The target is a carbohydrate kinase PfkB domain-containing protein from Clostridiaceae: MNRVCVLGSINMDLVINSKRIPRVGETVLAKEFRKIPGGKGANQAVAARRLGCEVYMLGKVGVDDNGRILMEALKGDGINLDYILKDDDNPTGMAIINVDDQGNNSITVVPGANMTISRNDFDKTVEIIKNSKIVIAQFETPKEITKVHLNLPRNMGQLLY

The starting design is an 86-residue minibinder: MTEEELVKKFKKVMLEEFPDDFEGDFDFDPDFLEEMGIFILDDTPEDFFLAMYIVALSMNGKELSYDNIEEVKKAYKEFLEKVKKQ

A model of the two together, with the target as the first chain:
């Protein structure tokens, strides 16, 4: 079985359906509200698991209900959670998504714990990364990906050589 | 069949299966893969195909649930066979 490690974002998507997206200063009543597990990293981990891979999710969530729900969803998919860390000070990442009746959207991202992954946190993942056939390390924005990639420890660079 | 021919066939099938996600110029090459955040231990075409298929599947917004794992595995097997035949 192919072992895949995914280092990336774990988000709760808060999807709000309304007749129209609120303008500045406007209050609009929602038609529907849903919490949907998301995050680019988490979605890649689920995709790898669906392909029959042995999957380890490497990431960070807050100590909150959203973090618990996301962990339970990943566990239910058969993804290994041993390398998902908890952040005591920051919330689980969120995307607030407004969708109108025409399918337009607006998105506000709260990166939360996703942005607090430290070198010390990463050092805990070295062993599983070294023993994986594929490592996928993507973050939400090109600037953030570049910054994390440059700060990705020498260990990731060693795995590429 | 050469590795280059296999990769070329793979790119063709990926563009057919996921026409909205790829613009046809992803390469099996360490610098390109690193820009995509993809790191492959053994640097084999099969692992490259798997990694790219994972990314494509994650982007398509289809329901990713535990209940369809066998259907997805079958689809990936059929995909690989289509690559080899072409």
């Amino acid at each position: 079985m192919n072992r895949v490690c995914v280092l990336g974002s774990i988000n709760m998507d808060l999807v709000i359906n309304s007749k129209r997206i609120p303008r500045v200063g406007e209050t609009v009543l929602a038609k529907e509200f849903r919490k949907i597990p998301g995050g680019k990293g988490a979605n890649q981990a689920v995709a790898a698991r669906r392909l029959g891979c042995e999957v380890y999710m490497l990431g960070k969530v807050g100590v909150d209900d959203n973090g618990r729900i996301l962990m339970e969803a990943l566990k239910g998919d058969g993804i290994n959670l041993d390398y998902i860390l908890k952040d005591d000070d920051n919330p689980t990442g969120m995307a607030i998504i407004n969708v109108d009746d025409q399918g337009n959207n607006s998105i506000t991202v709260v990166p939360g714990a996703n942005m607090t992954i430290s070198r010390n946190d990463f050092d805990k993942t070295v062993e599983i990364i070294k023993n994986s056939k594929i490592v996928i390390a993507q973050f939400e924005t090109p600037k953030e990906i570049t910054k994390v990639h440059l700060n990705l420890p020498r260990n990731m660079g060693q795995l590429l050589y | 069949m050469t590795e280059e021919e296999l990769v070329k066939k793979f790119k063709k099938v990926m563009l057919e299966e996921f026409p909205d996600d790829f613009e046809g110029d992803f390469d099996f090459d360490p610098d390109f893969l690193e820009e995509m955040g993809i790191f492959i231990l053994d640097d084999t075409p099969e692992d490259f195909f798997l990694a790219m298929y994972i990314v494509a599947l994650s982007m398509n917004g289809k329901e990713l649930s535990y209940d369809n794992i066998e259907e997805v595995k079958k689809a990936y097997k059929e995909f690989l066979e289509k690559v080899k035949k072409q």

The site has two adjoining parts. The binder's strand, around Phe39 and Leu41, pairs with the target backbone from Lys133 to Ala137. Its third and fourth helices cover the target helix spanning Asn43 to Leu51, along with the target's hydrophobic Val4, Ile134 and Ile136.

All structures here, and all verdicts on whether binding rises, falls or holds, are computed rather than measured. Each step mutates the template, meaning the best design so far.

Step 1. Is predicted binding diminished in the variant with Glu34 to Gln, Ile54 to Leu, Leu57 to Tyr and Ser65 to Asp?

Result: Yes, greatly diminished, and the template stays. Originally, binder Ile54 nestles among target Val4, Gln44, Ala48 and Ile136, and binder Leu57 meets target Ala47 and Leu51. The variant cannot be placed reliably on the target. Reshaping these two side chains may spoil a close fit, but no mutation is tested alone here.

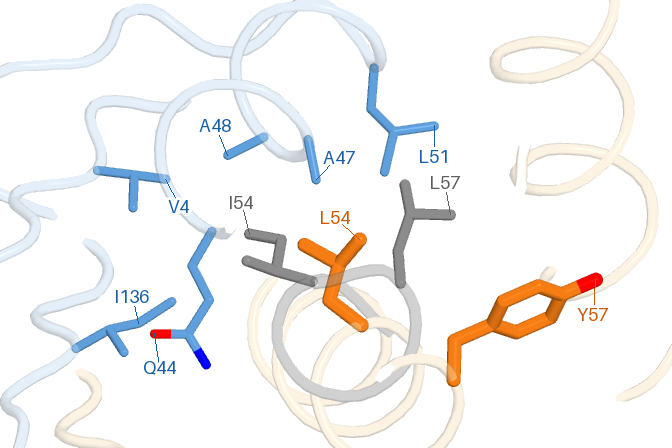
Ile54 to Leu and Leu57 to Tyr, with old side chains gray, new ones orange, and target Val4, Gln44, Ala47, Ala48, Leu51 and Ile136 blue. These views use one predicted model apiece and draw its polar contacts as dashes; some don't hold up in repeat predictions, and the text doesn't count them.

Step 2. Is the Asp42 to Val variant predicted to be an improvement on the template?

Result: Yes, an improvement, and it becomes the template. The aspartate only grazes target Lys133, whereas valine lies against target Ile134 and Leu160, nonpolar neighbors that probably suit it better. The binder also shifts its strand pairing: the backbone of its Phe39 now bonds to target Ala137 instead of Val135, and its Val7 reaches target Tyr161.

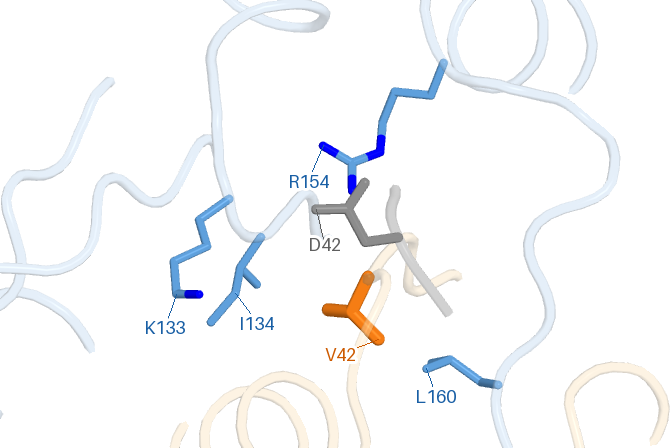
Asp42 to Val near target Lys133, Ile134 and Leu160, with the old binder laid onto the new pose.

Step 3. Determine whether predicted binding rises after Leu41 to Ile and Val42 to Asp.

Result: No, it falls, so neither is kept. Binder position 42 gives up target Ile134 and Leu160, and position 41 leaves target Val135, Leu150 and Arg154 for Lys133. The strand slips back to its original pairing, which points to the restored aspartate, although the isoleucine may contribute.

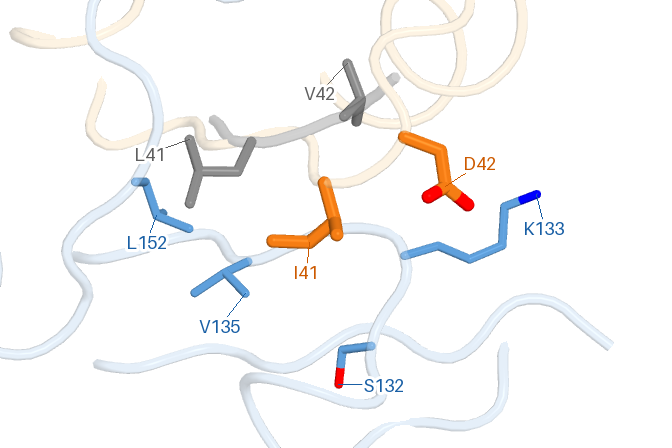
Leu41 to Ile and Val42 to Asp near target Lys133 and Val135, with the old binder laid onto the new pose.

Step 4. Is modelled binding diminished by Phe28 to Trp, Ile40 to Val, Leu41 to His and Ser58 to Asn?

Result: Yes, sharply, and the template is unchanged. The shorter Val40 loses the binder's hold on target Ile136 and Leu160 at that position. Binder His41 keeps the backbone bond to target Val135 but loses Leu150. Binder Asn58 adds a hydrogen bond to target Gln44, while the tryptophan finds no lasting partner. Lost hydrophobic contact plausibly outweighs the polar gain.

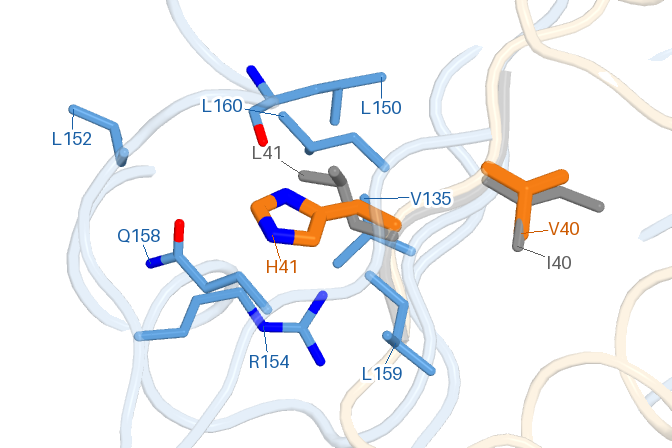
Leu41 to His and Ile40 to Val beside target Val135, Leu150, Arg154 and Leu160.

Step 5. Would you expect Phe39 to Tyr, Thr44 to Ser, Leu64 to Phe and Ile69 to Phe to improve on the template?

Result: Yes, a predicted improvement, and all four are carried forward. Binder Tyr39 retains the contacts with target Ala137, Phe139 and Leu150, adds Lys147 and Gln158, and hydrogen-bonds to Asn151, presumably through its hydroxyl. Binder Phe69 covers target Arg49 as well as Arg50, and binder Glu34 gains a salt bridge to target Lys143. Positions 44 and 64 make little or no contact. The tyrosine is an attractive explanation, but the credit belongs to the group.

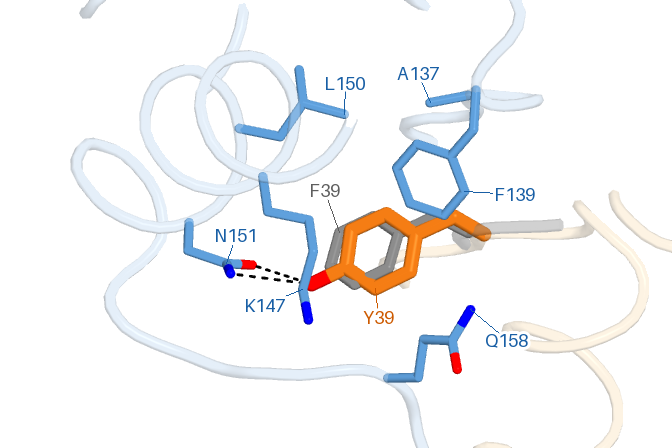
Phe39 to Tyr among target Ala137, Phe139, Lys147, Leu150 and Asn151.

Step 6. Is computed binding diminished in the variant with Glu34 to Gly and Ile40 to Met?

Result: Yes, greatly, so both are dropped. Binder Glu34 forms salt bridges with target Lys143 and Lys147 and rests against Phe139. Glycine loses the bridges and may also loosen the binder's second helix. Position 40 makes only glancing contact either way, so the lost glutamate seems the likelier cause.

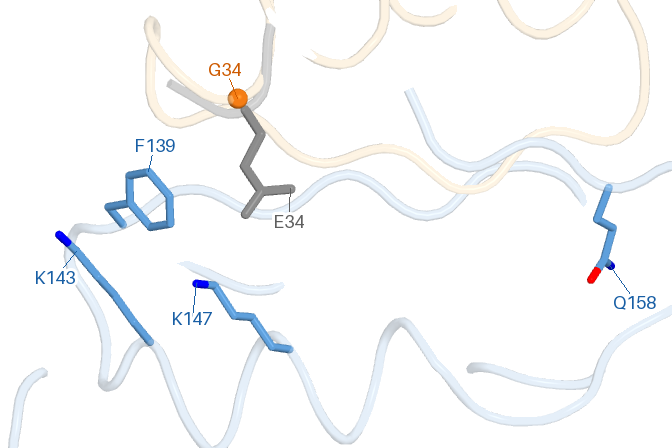
Glu34 to Gly facing target Phe139, Lys143 and Lys147.

Step 7. Determine whether modelled binding rises after Val42 to Leu.

Result: No, it falls steeply, and valine stays. Valine touches target Ile134 and Leu159, whereas leucine keeps only Leu159, and the bridge from binder Glu34 to target Lys143 disappears too. Being hydrophobic is apparently not enough: this spot seems to favor valine's compact shape, branched close to the backbone.

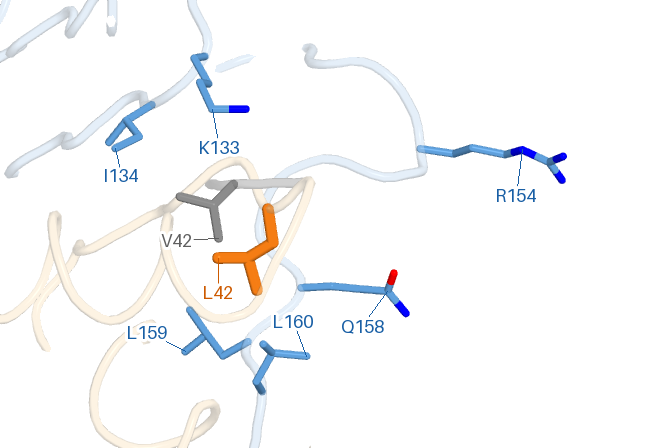
Val42 to Leu near target Ile134, Leu159 and Leu160.

Step 8. Would the variant with Leu41 to Asp and Phe69 to Lys be predicted to improve on the template?

Result: No, it is a large setback and is discarded. Binder Leu41 sits among target Val135, Leu150, Arg154 and their neighbors, whereas aspartate retains only the backbone bond to Val135. Binder Lys69 replaces a ring lying along target Arg49 and Arg50 with a positive charge near Arg49. Both lost packing and charge repulsion could contribute.

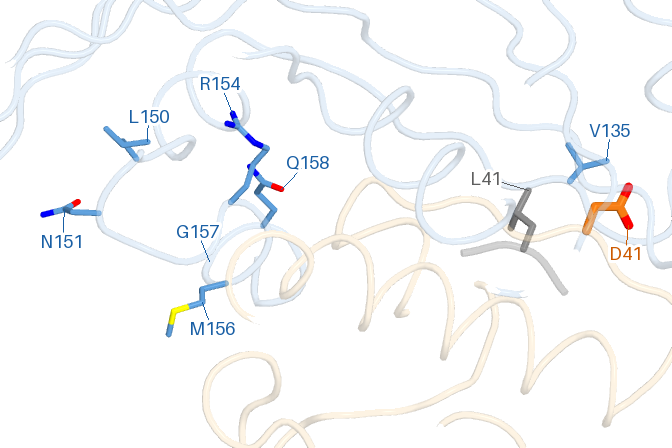
Leu41 to Asp among target Val135, Leu150, Asn151 and Arg154.

Step 9. Determine whether predicted binding rises after Ser65 to Asp.

Result: No, it stays about flat, and the template keeps serine. Neither residue engages the target steadily in this pose, which may be why the loop accepts a charge. This hints that the other mutations caused the loss in step 1, although the template there was different.

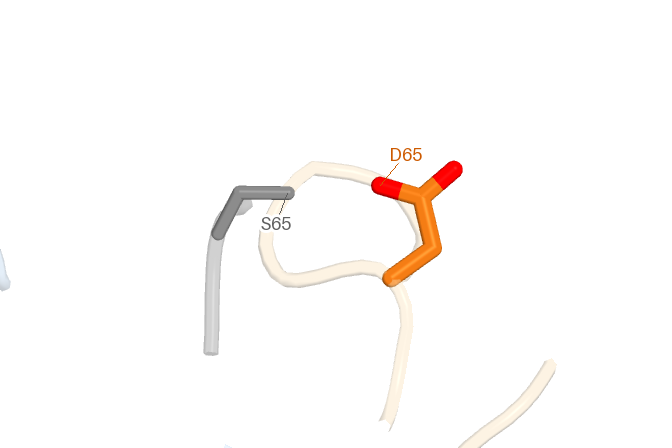
Ser65 to Asp, with the old binder laid onto the new pose and no target residue near enough to draw.

Step 10. Is predicted binding diminished in the Leu50 to Trp variant?

Result: Yes, severely, so leucine remains. Binder Leu50 spans target Asn2 and Ile134, while tryptophan holds only Ile134. New backbone bonds form elsewhere, but binder Tyr39 loses its hydrogen bond to target Asn151 and binder Val7 leaves target Tyr161. The bulky indole probably cannot fit without disturbing the wider interface.

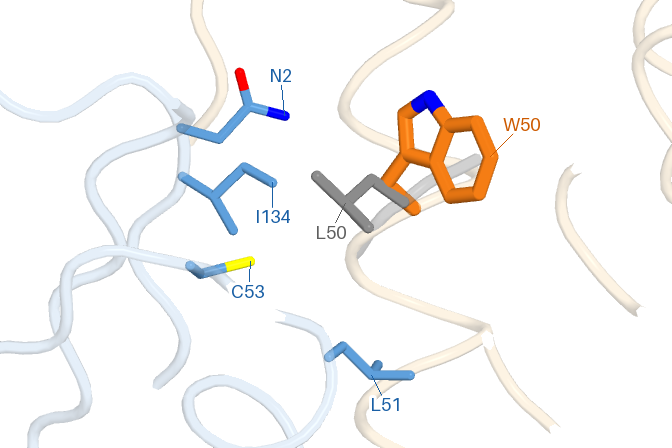
Leu50 to Trp beside target Asn2, Leu51, Cys53 and Ile134.

Step 11. Is the Glu34 to Met variant expected to be an improvement on the template?

Result: No, it is predicted to be far worse, and glutamate is retained. Methionine merely brushes target Phe139 and cannot form the salt bridges with Lys143 and Lys147. Unlike the glycine of step 6, it is long and comfortable in a helix, so the negative charge appears to be what matters.

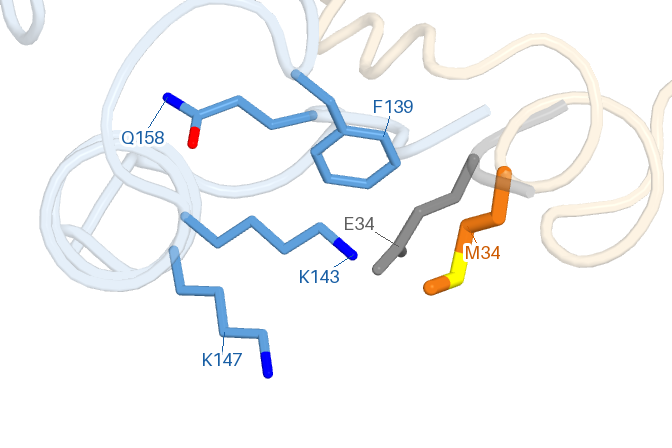
Glu34 to Met facing target Phe139, Lys143 and Lys147.

Step 12. Determine whether computed binding rises after Phe28 to Arg and Leu57 to Val.

Result: No, it falls, and the template stands. Binder Leu57 reaches target Ala47 and Leu51, but the shorter valine reaches only Ala47 and is generally less suited to a helix. Position 28 just skims target Tyr161 in both designs. The shortening offers the more direct explanation, though arginine could also unsettle the binder's own fold.

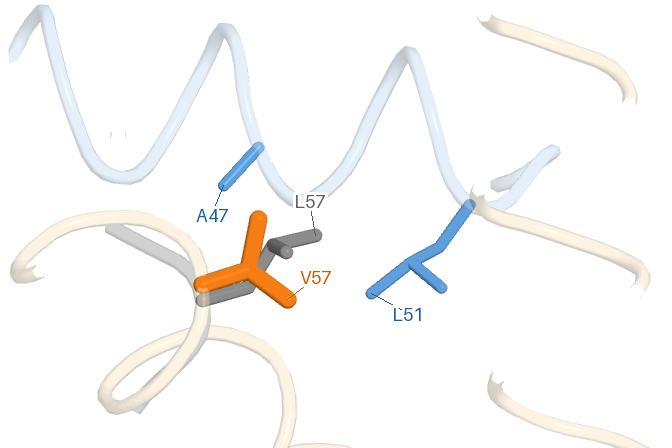
Leu57 to Val against target Ala47 and Leu51.

Step 13. Is modelled binding diminished by Glu3 to Met, Pro45 to Leu, Ala51 to Val and Phe64 to Trp?

Result: Yes, greatly, and none is adopted. Binder Val51 adds contact with target Ile136, and binder Trp64 with target Val46. However, binder positions 3, 7, 11 and 45 all lose touch with target Tyr161. The larger side chains may buy local contact at the expense of the overall fit, but their effects cannot be separated.

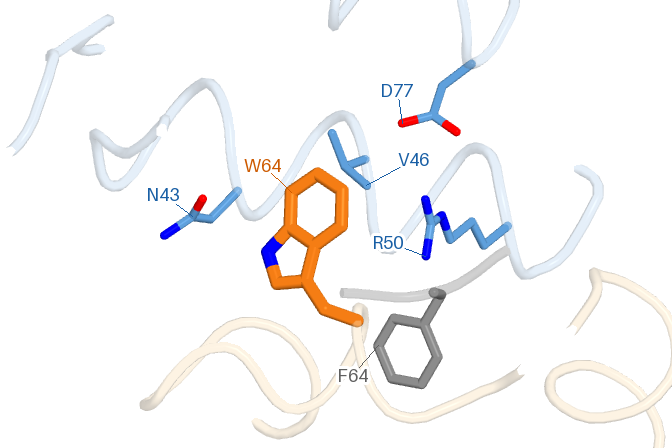
Phe64 to Trp near target Asn43, Val46, Arg50 and Asp77.

Step 14. Would you expect Tyr76 to Glu to improve on the template?

Result: No, the prediction is a large decline, so tyrosine stays. Its ring lies against target Leu51, whereas glutamate makes no lasting contact and the binder shifts. A carboxylate is likely a poor cover for this hydrophobic part of the target helix.

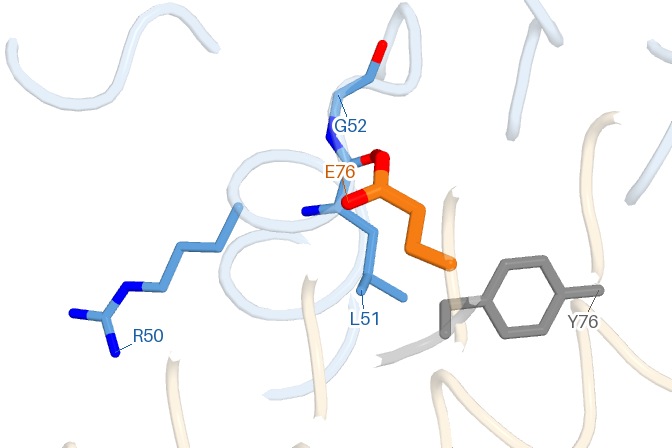
Tyr76 to Glu beside target Arg50, Leu51 and Gly52.

Step 15. Determine whether predicted binding rises after Asp21 to Glu and Glu81 to Lys.

Result: Yes, it rises, and both enter the template. Neither binder position has a steady target partner before or after, so the contacts do not explain the gain. An effect on the binder's own stability or overall charge is possible.

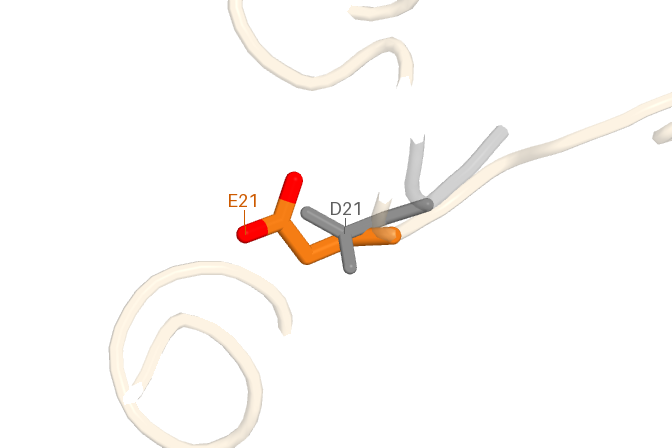
Asp21 to Glu, with no target residue near enough to draw.

Step 16. Is computed binding diminished in the Pro45 to Leu variant?

Result: No, it is roughly unchanged, and the template keeps proline. Either nonpolar side chain rests against target Tyr161, and the variant adds a contact between binder Phe64 and target Arg50 without clear benefit. This mutation alone is therefore unlikely to explain step 13.

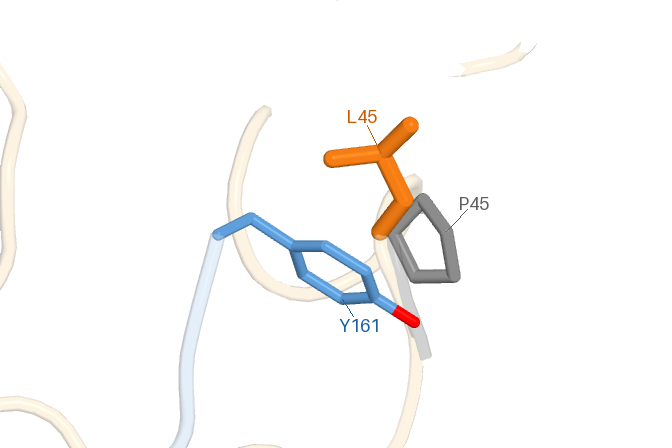
Pro45 to Leu against target Tyr161.

Step 17. Is the variant with Asp31 to Glu, Leu41 to Ile, Ser44 to Thr and Phe69 to Leu predicted to be an improvement?

Result: No, it is much worse and is set aside. Binder Ile41 keeps the backbone bond but trades side-chain contact with target Val135 and Gly157 for Gln158 and Leu160, and binder Tyr39 loses its bond to target Asn151. Binder Leu69 still meets target Arg50, while positions 31 and 44 remain peripheral. As in step 3, isoleucine may fit less well than leucine, though neither step isolates it.

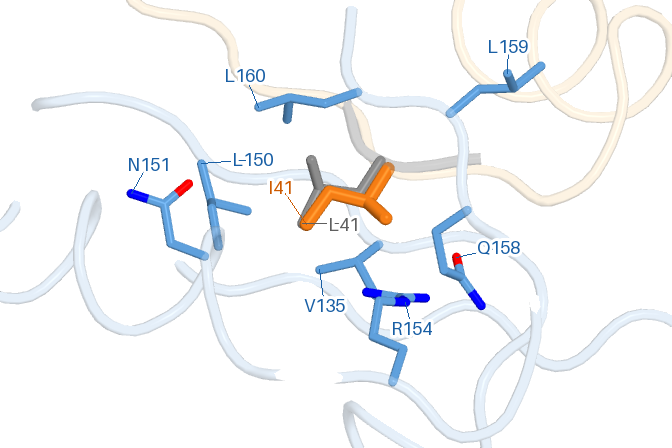
Leu41 to Ile among target Val135, Leu150, Arg154, Gln158 and Leu160.

The best design overall comes from step 15 and is predicted to bind far better than the start. It carries Asp21 to Glu, Phe39 to Tyr, Asp42 to Val, Thr44 to Ser, Leu64 to Phe, Ile69 to Phe and Glu81 to Lys.

Its sequence is: MTEEELVKKFKKVMLEEFPDEFEGDFDFDPDFLEEMGIYILVDSPEDFFLAMYIVALSMNGKEFSYDNFEEVKKAYKEFLKKVKKQ

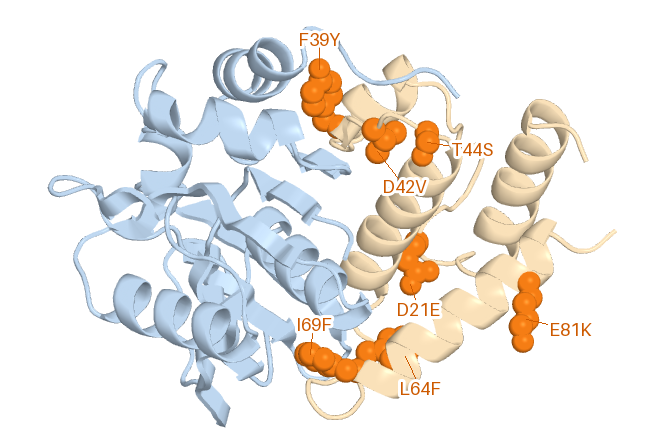
The final complex, with the target pale blue, the binder pale orange and side chains that differ from the start as orange spheres.

The predictions favor a binder whose strand pairs with target Val135 and Ala137 through positions 41 and 39. The best-supported side-chain choices are a compact valine at 42 and a leucine at 50 against target Ile134, a glutamate at 34 for target Lys143 and Lys147, and a tyrosine at 76 over target Leu51. Grouped mutations suggest, less firmly, keeping the binder's Tyr39 for its bond to target Asn151, its Leu41 against target Val135 and Leu150, and its hydrophobic Ile54, Leu57 and Phe69 along the target helix.

They disfavor extra bulk at binder positions 42 and 50, acidic residues at 41, 42 and 76, an uncharged residue at 34, and probably a positive charge at 69. Binder positions 45 and 65 tolerate the single mutations tried, and a new contact is no sure gain when established ones are lost elsewhere.